# Side-chain chemistry at a nanobody interface with a DUF4250 protein

The site on this DUF4250 domain-containing protein from Bacteroidales posed a problem of mixed chemistry. Across a helix, a short stretch of sheet and the adjoining loops, a binder had to accommodate exposed backbone, nonpolar side chains and acidic residues. All structures were computed, and each change in binding reflected a model's assessment of the predicted interface rather than a measurement.

Target sequence: MDYLPKNPAILVSSVNMLLRDEEFDTLESLCYHFNEDVEKLKAYLHDAGYVYSEEQHQFRPIGFDD

Starting nanobody sequence: EVQLVESGGGLVQAGGSLRLFCAASGFTVSSYYISWLRQAPGKRREWVALISKLGITFYADSVKDRFTISRDNAKNTVSLQMNSLKPEDTAIYFCARLKPGAFSVSDSSYDYWGQGTQVTVSS

Computed backbone of the complex, before any changes:
């Protein structure tokens, strides 16, 4: 994967896959690899309806863990 | 002053459709998450649907494929189209604004609520 997708749903699935498959240990290392800002990524996805779970190392729809 | 006002509730036969409206004042609807929630008699209030700041929509499993949340930024309204209604959809329906930075859809995550509108589905 040469770059992160821009579409929020595809971006979430791609980031979650890379973290789940342990290609990156942390969201920070993933963002470093793709030249992305961690907080900018989190804010972009939060505006789309997705929140990052530090415990699960995954983005989830808001309310998923409710 | 921030205000949310629901309308469009009523009596409808099972299998029918109804459209609810949530008129917002004192804030711009596209700057916040807006949810629909409902409370059936004798039950806890449950989350139904949400529209994100970017307009992406999310639904409870019980209403997925039957209900559609949408937003009209020009009118500053959010609506809930309810199709294939069932008696178990009978409830008071509320629209609510999510607190900035909230990470859940629980009742404590909302800072403003409408008064609610009654939807009754008869068999």
């Amino acid at each position: 994967m040469d770059y992160l997708p821009k579409n929020p749903a595809i971006l979430v699935s791609s980031v979650n896959m890379l973290l789940r498959d342990e290609e990156f240990d942390t969201l920070e290392s993933l963002c470093y690899h793709f030249n992305e800002d961690v907080e900018k990524l989190k804010a972009y996805l939060h505006d789309a309806g997705y929140v990052y779970s530090e415990e699960q190392h995954q983005f989830r729809p808001i309310g998923f863990d409710d | 002053e921030v205000q949310l006002v629901e309308s469009g509730g009523g009596l409808v036969q099972a299998g029918g459709s109804l459209r609810l409206f949530c008129a917002a004042s004192g804030f711009t609807v596209s700057s916040y998450y807006i949810s629909w929630l409902r409370q059936a008699p004798g039950k806890r209030r449950e989350w139904v649907a949400l529209i994100s700041k970017l307009g992406i929509t999310f639904y409870a499993d019980s209403v997925k494929d039957r209900f559609t949340i949408s937003r009209d930024n020009a009118k500053n309204t959010v609506s809930l189209q309810m199709n294939s209604l069932k008696p178990e959809d009978t409830a008071i329906y509320f629209c609510a604004r999510l607190k900035p930075g909230a990470f859940s859809v629980s009742d404590s995550s909302y800072d403003y609520w409408g008064q609610g509108t009654q939807v009754t589905v008869s068999s």

Residues were numbered sequentially along each chain, not by an antibody convention. Initially, the binder's CDR1 lay against target H46, G49 and I62, its CDR2 centred on D47 and A48, and its CDR3 reached H46, V51, I62, G63 and D66. Each variant added one mutation to the running best.

## S52L

S52L was flagged as probably looser in predicted binding than the starting design, and was not kept. In CDR2, the serine had hydrogen-bonded to the backbone of target D47 and A48 while resting against A48. With leucine, the binder could not be placed reliably. A larger side chain without a hydroxyl presumably could not sit so close to the target backbone.

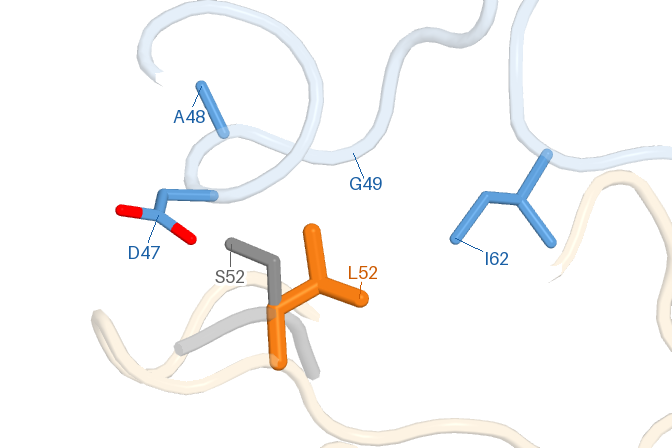
S52L beside target D47, A48, G49 and I62, with the old side chain in gray, the new one in orange and target residues in blue. Only one of the repeated predictions is pictured each time, with dashes for its possible hydrogen bonds; the text follows the consensus of the predictions, so the two can differ.

## S106R

The predicted effect of S106R was to strengthen binding, and this variant became the running best. The CDR3 serine had made a backbone hydrogen bond to target D66, whereas arginine lay against that residue. A positive charge near the aspartate may have helped, although no salt bridge was modelled.

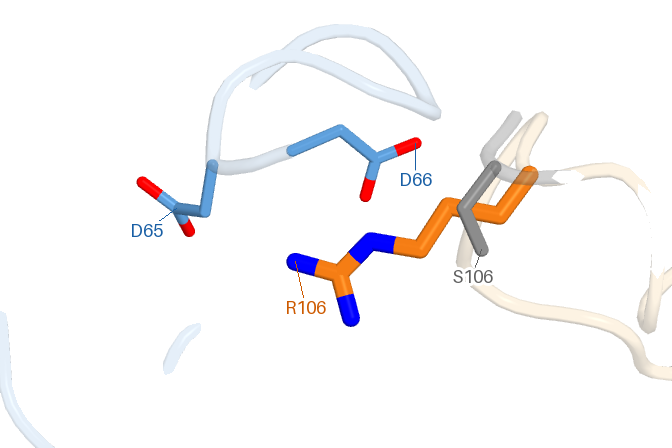
S106R with target D65 and D66.

## A102S

Relative to the running best, A102S gave a nanobody predicted to bind about equally well, so alanine stayed. Either residue at this CDR3 position hydrogen-bonded to target H46 through its backbone, which probably made the side chain unimportant. New hydrogen bonds from binder F103 to target G63 and from binder S104 to target D66 brought no evident benefit.

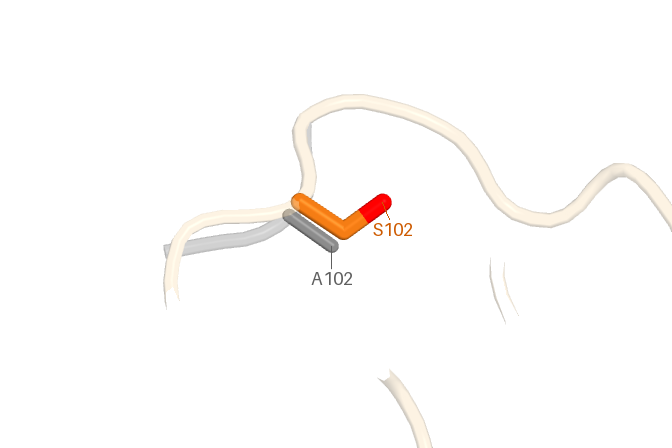
A102S, with no target residue near enough to be drawn.

## Y33F

Predicted affinity after Y33F was greatly improved, and the mutation joined S106R in the running best. The CDR1 tyrosine had touched target H46 and G49 and hydrogen-bonded to their backbone. Phenylalanine gave up those bonds but extended its packing to D47 and I62, while binder S104 gained a hydrogen bond to target D66. Removing the hydroxyl may have let the ring settle into a space that was too short for tyrosine.

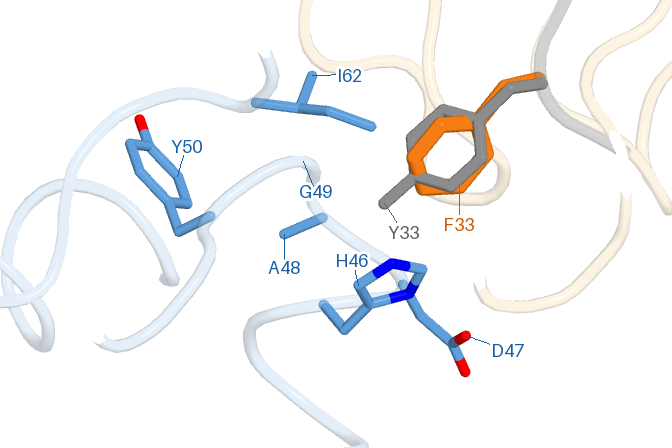
Y33F among target H46, D47, G49 and I62.

## V105A

With V105A, the binder was expected to bind much less tightly, and valine was retained. Alanine preserved the backbone hydrogen bond from this CDR3 position to target D66, but lost valine's contacts with I62 and G63. The bond from binder S104 to target D66 also disappeared. Valine's methyl groups probably supplied nonpolar contact that steadied this part of the loop.

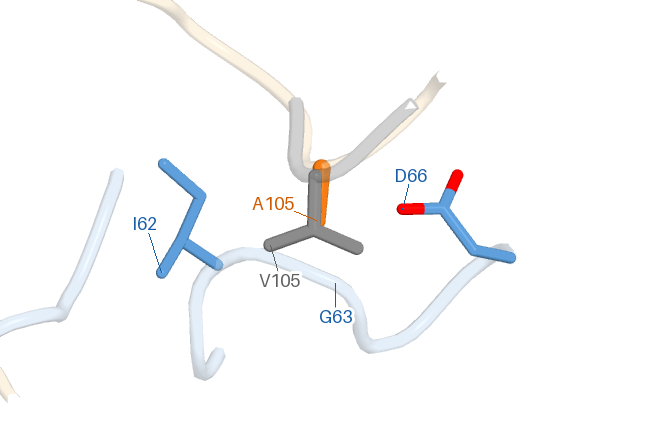
V105A with target I62, G63 and D66.

## K53R

K53R likely made the modelled binding neither tighter nor looser than that of the running best, and was not adopted. Arginine kept the salt bridge and backbone hydrogen bond between CDR2 and target D47, though it lost lysine's packing on that residue. Either positive side chain appeared to suit the aspartate.

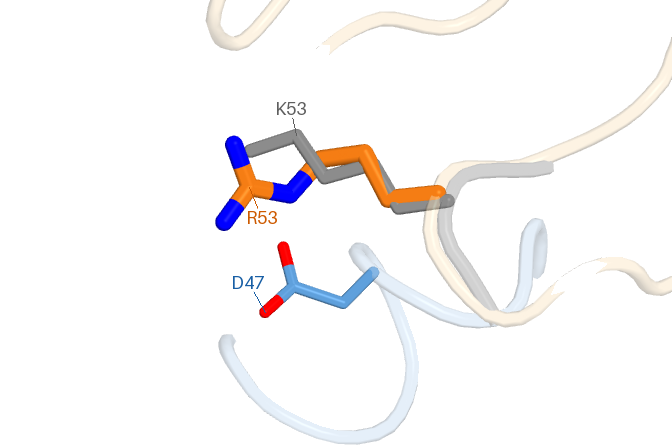
K53R beside target D47.

## V105Y

The prediction flagged V105Y as probably far looser than the running best, and it was set aside. Tyrosine still touched target I62 and added a hydrogen bond to its backbone, but valine's G63 contact and backbone bond to D66 were gone. Binder L50 also lost contact with target I62, and binder S104 with target D66. Together with the alanine variant, this suggested a narrow size preference, with a large ring disturbing its neighbours.

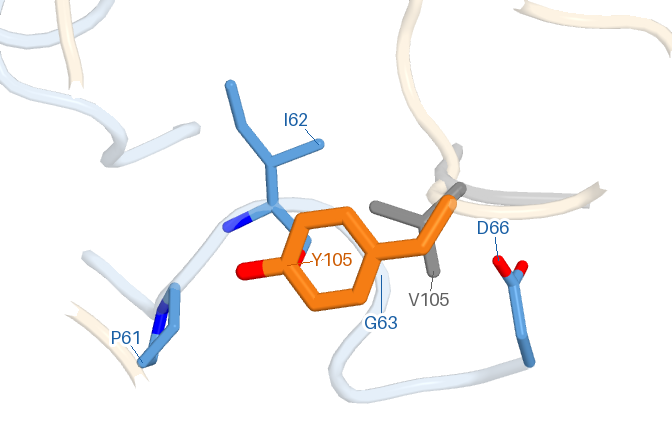
V105Y with target P61, I62, G63 and D66.

## F33N

F33N left predicted binding essentially as it was, and phenylalanine remained. Asparagine replaced the ring's packing on target H46, D47, G49 and I62 with a hydrogen bond to the H46 backbone. Binder L98 took over from binder L50 against target I62, and binder F103 gained a backbone bond with target G63. An aromatic ring thus seemed dispensable, perhaps because a smaller residue left room for compensating contacts.

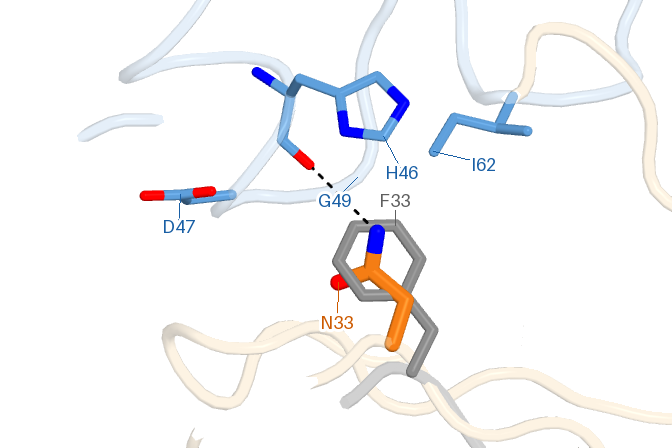
F33N among target H46, D47, G49 and I62.

## L54F

Compared with the running best, L54F produced an equivalent binder in the prediction and was not carried forward. The CDR2 leucine had lain against target Y44, D47 and A48. Phenylalanine kept these contacts and reached P8, but lost the backbone hydrogen bond with D47. The gain and loss may have cancelled on a helical surface that accepted either hydrophobic residue.

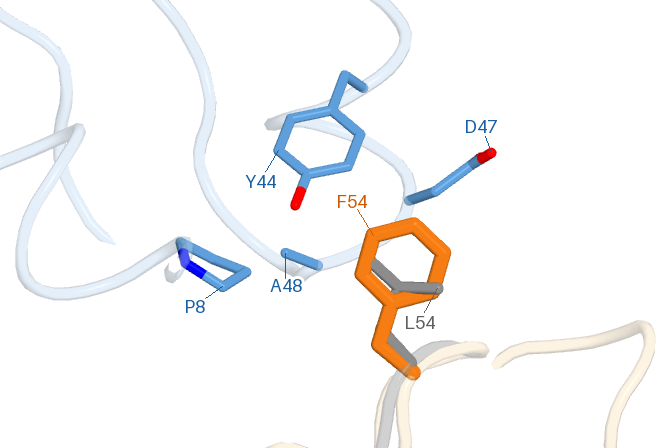
L54F with target P8, Y44, D47 and A48.

## L54R

Computed affinity after L54R was sharply reduced, so leucine stayed. No dependable arrangement of the complex emerged to compare with leucine's contacts at target Y44, D47 and A48. Although D47 was acidic, this position probably needed nonpolar packing on the helix, where a charged group would be costly to shield from water.

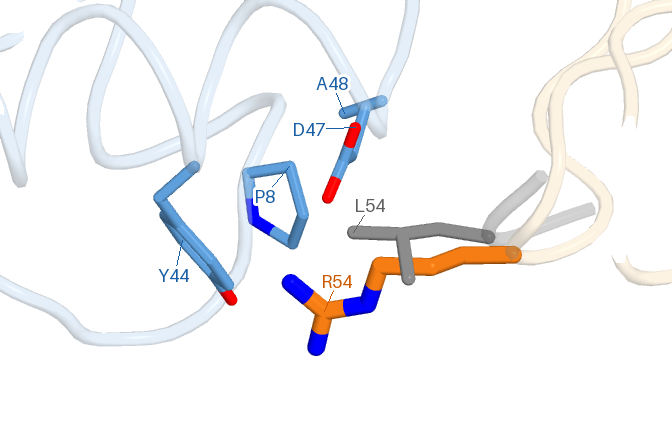
L54R, overlaid on the earlier design's pose, with target P8, Y44, D47 and A48.

## L50Y

With L50Y, the nanobody was expected to bind less tightly, and the running best was unchanged. Like leucine, tyrosine at this CDR2 position contacted target I62, and it added hydrogen bonds to the backbone of G49 and I62. The contacts alone did not explain the decline, though the bulkier ring may have cost more than those bonds returned.

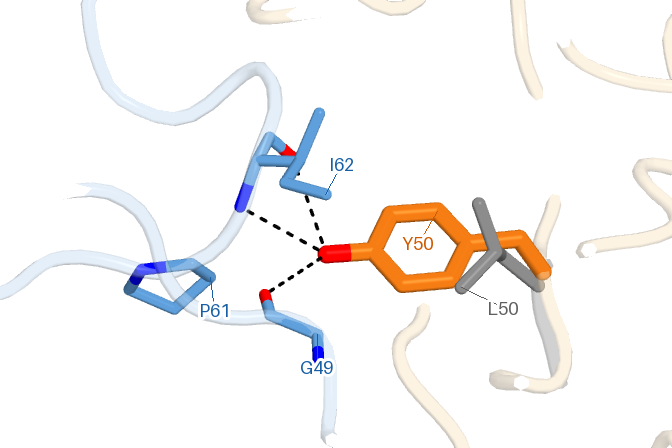
L50Y near target G49, P61 and I62.

## F103Y

F103Y likely left the binder neither tighter nor looser in the model, and was not kept. Both rings at this CDR3 position rested on target V51, and the tyrosine variant added a backbone-to-backbone hydrogen bond with G63. The hydroxyl itself found no target partner and apparently contributed little.

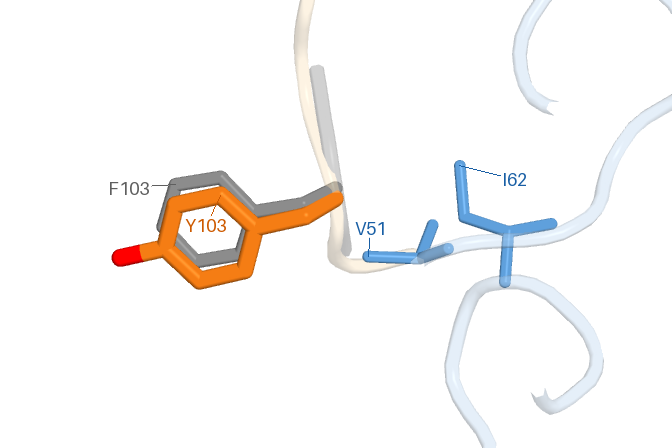
F103Y with target V51 and I62.

## R106F

R106F was flagged as probably much looser in predicted binding than the running best, and arginine was retained. Arginine had lain against target D66, but the phenylalanine variant yielded no trustworthy model of the complex. Serine, arginine and phenylalanine together suggested that this acidic edge favored a polar residue, preferably a positive one.

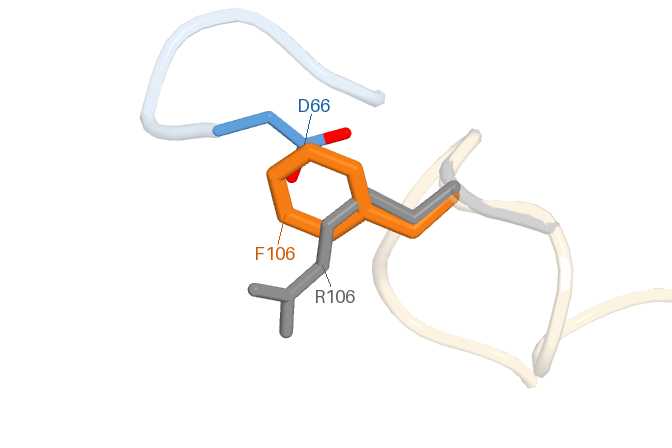
R106F, overlaid on the earlier design's pose, beside target D66.

## I56L

The computed effect of I56L was to leave binding about the same, so isoleucine stayed. Leucine maintained this CDR2 position's contact with target A48 and also touched P8. The two isomers seemed to cover this nonpolar patch comparably despite their different branching.

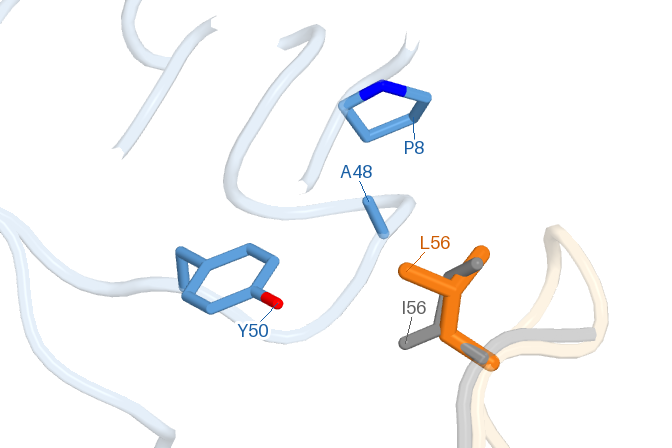
I56L with target P8, A48 and Y50.

## F33W

Relative to the running best, F33W made the nanobody a far poorer predicted binder, and it was dropped. Tryptophan kept the contacts with target H46, G49 and I62 and hydrogen-bonded to the H46 backbone, but no longer touched D47. Binder L54 also lost target Y44, and binder S104 lost its bond to target D66. Since asparagine had bonded to the same backbone without penalty, excess size was a likelier problem than polarity for both tryptophan and tyrosine.

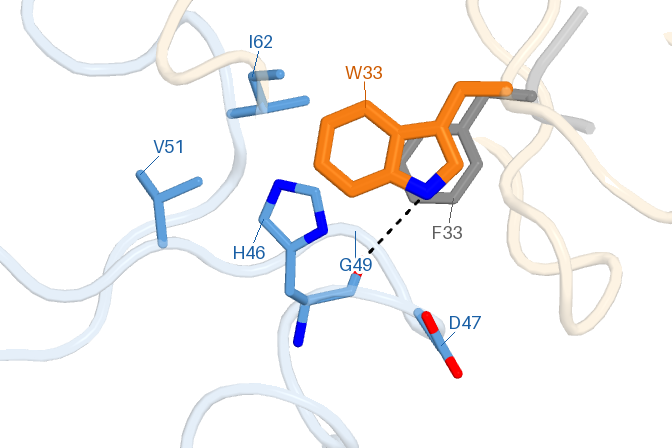
F33W among target H46, D47, G49, V51 and I62.

## F103V

Predicted affinity after F103V was improved, and the variant became the running best. Valine preserved the contact with target V51 and gained a backbone-to-backbone hydrogen bond with G63. That bond alone was an unlikely explanation, because the tyrosine variant had formed it without benefit. The compact, β-branched side chain may have fitted better against V51 or favored a suitable loop conformation.

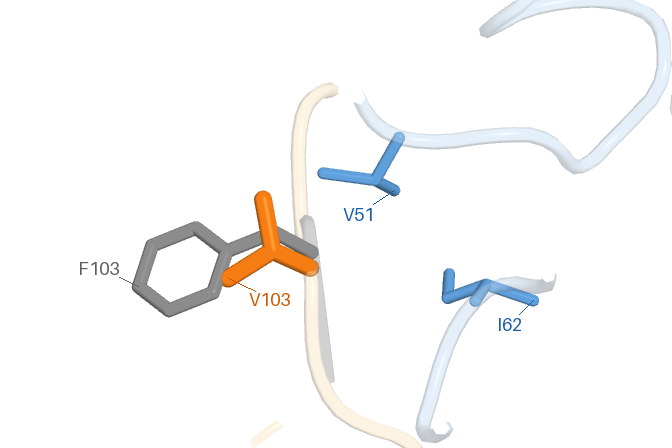
F103V with target V51 and I62.

## The resulting design and the target's preferences

The best design overall carried Y33F, F103V and S106R. It was predicted to bind far better than the starting nanobody, and its interface was modelled with confidence.

Final sequence: EVQLVESGGGLVQAGGSLRLFCAASGFTVSSYFISWLRQAPGKRREWVALISKLGITFYADSVKDRFTISRDNAKNTVSLQMNSLKPEDTAIYFCARLKPGAVSVRDSSYDYWGQGTQVTVSS

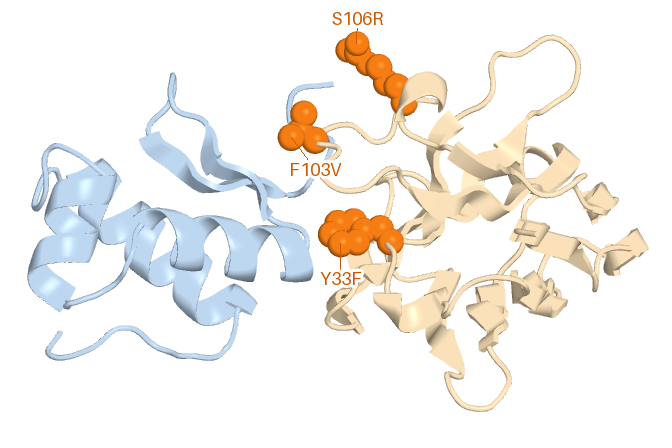
The whole final complex, with the target in pale blue, the binder in pale orange and side chains that differ from the start as orange spheres.

Around target G49, V51 and I62, the predictions favored side chains of limited size: phenylalanine or asparagine at binder position 33, leucine at 50, and valine at 103 and 105. Along the target helix, they favored serine at binder position 52 for close backbone contact and a hydrophobic residue at 54, with isoleucine or leucine serving at 56. Positive residues suited the aspartates, with lysine or arginine at binder position 53 facing target D47 and arginine at 106 facing target D66. Binder F58 covered target A48, G49, Y50 and P61, and binder S104 bonded to target D66, but neither was varied.

The predictions disfavored tyrosine or tryptophan at binder position 33, tyrosine at 50, leucine at 52, arginine at 54, alanine or tyrosine at 105, and phenylalanine at 106. Extra hydrogen bonds were an unreliable guide to predicted affinity, which appeared to depend more on matching each side chain's size and polarity to its patch of the target.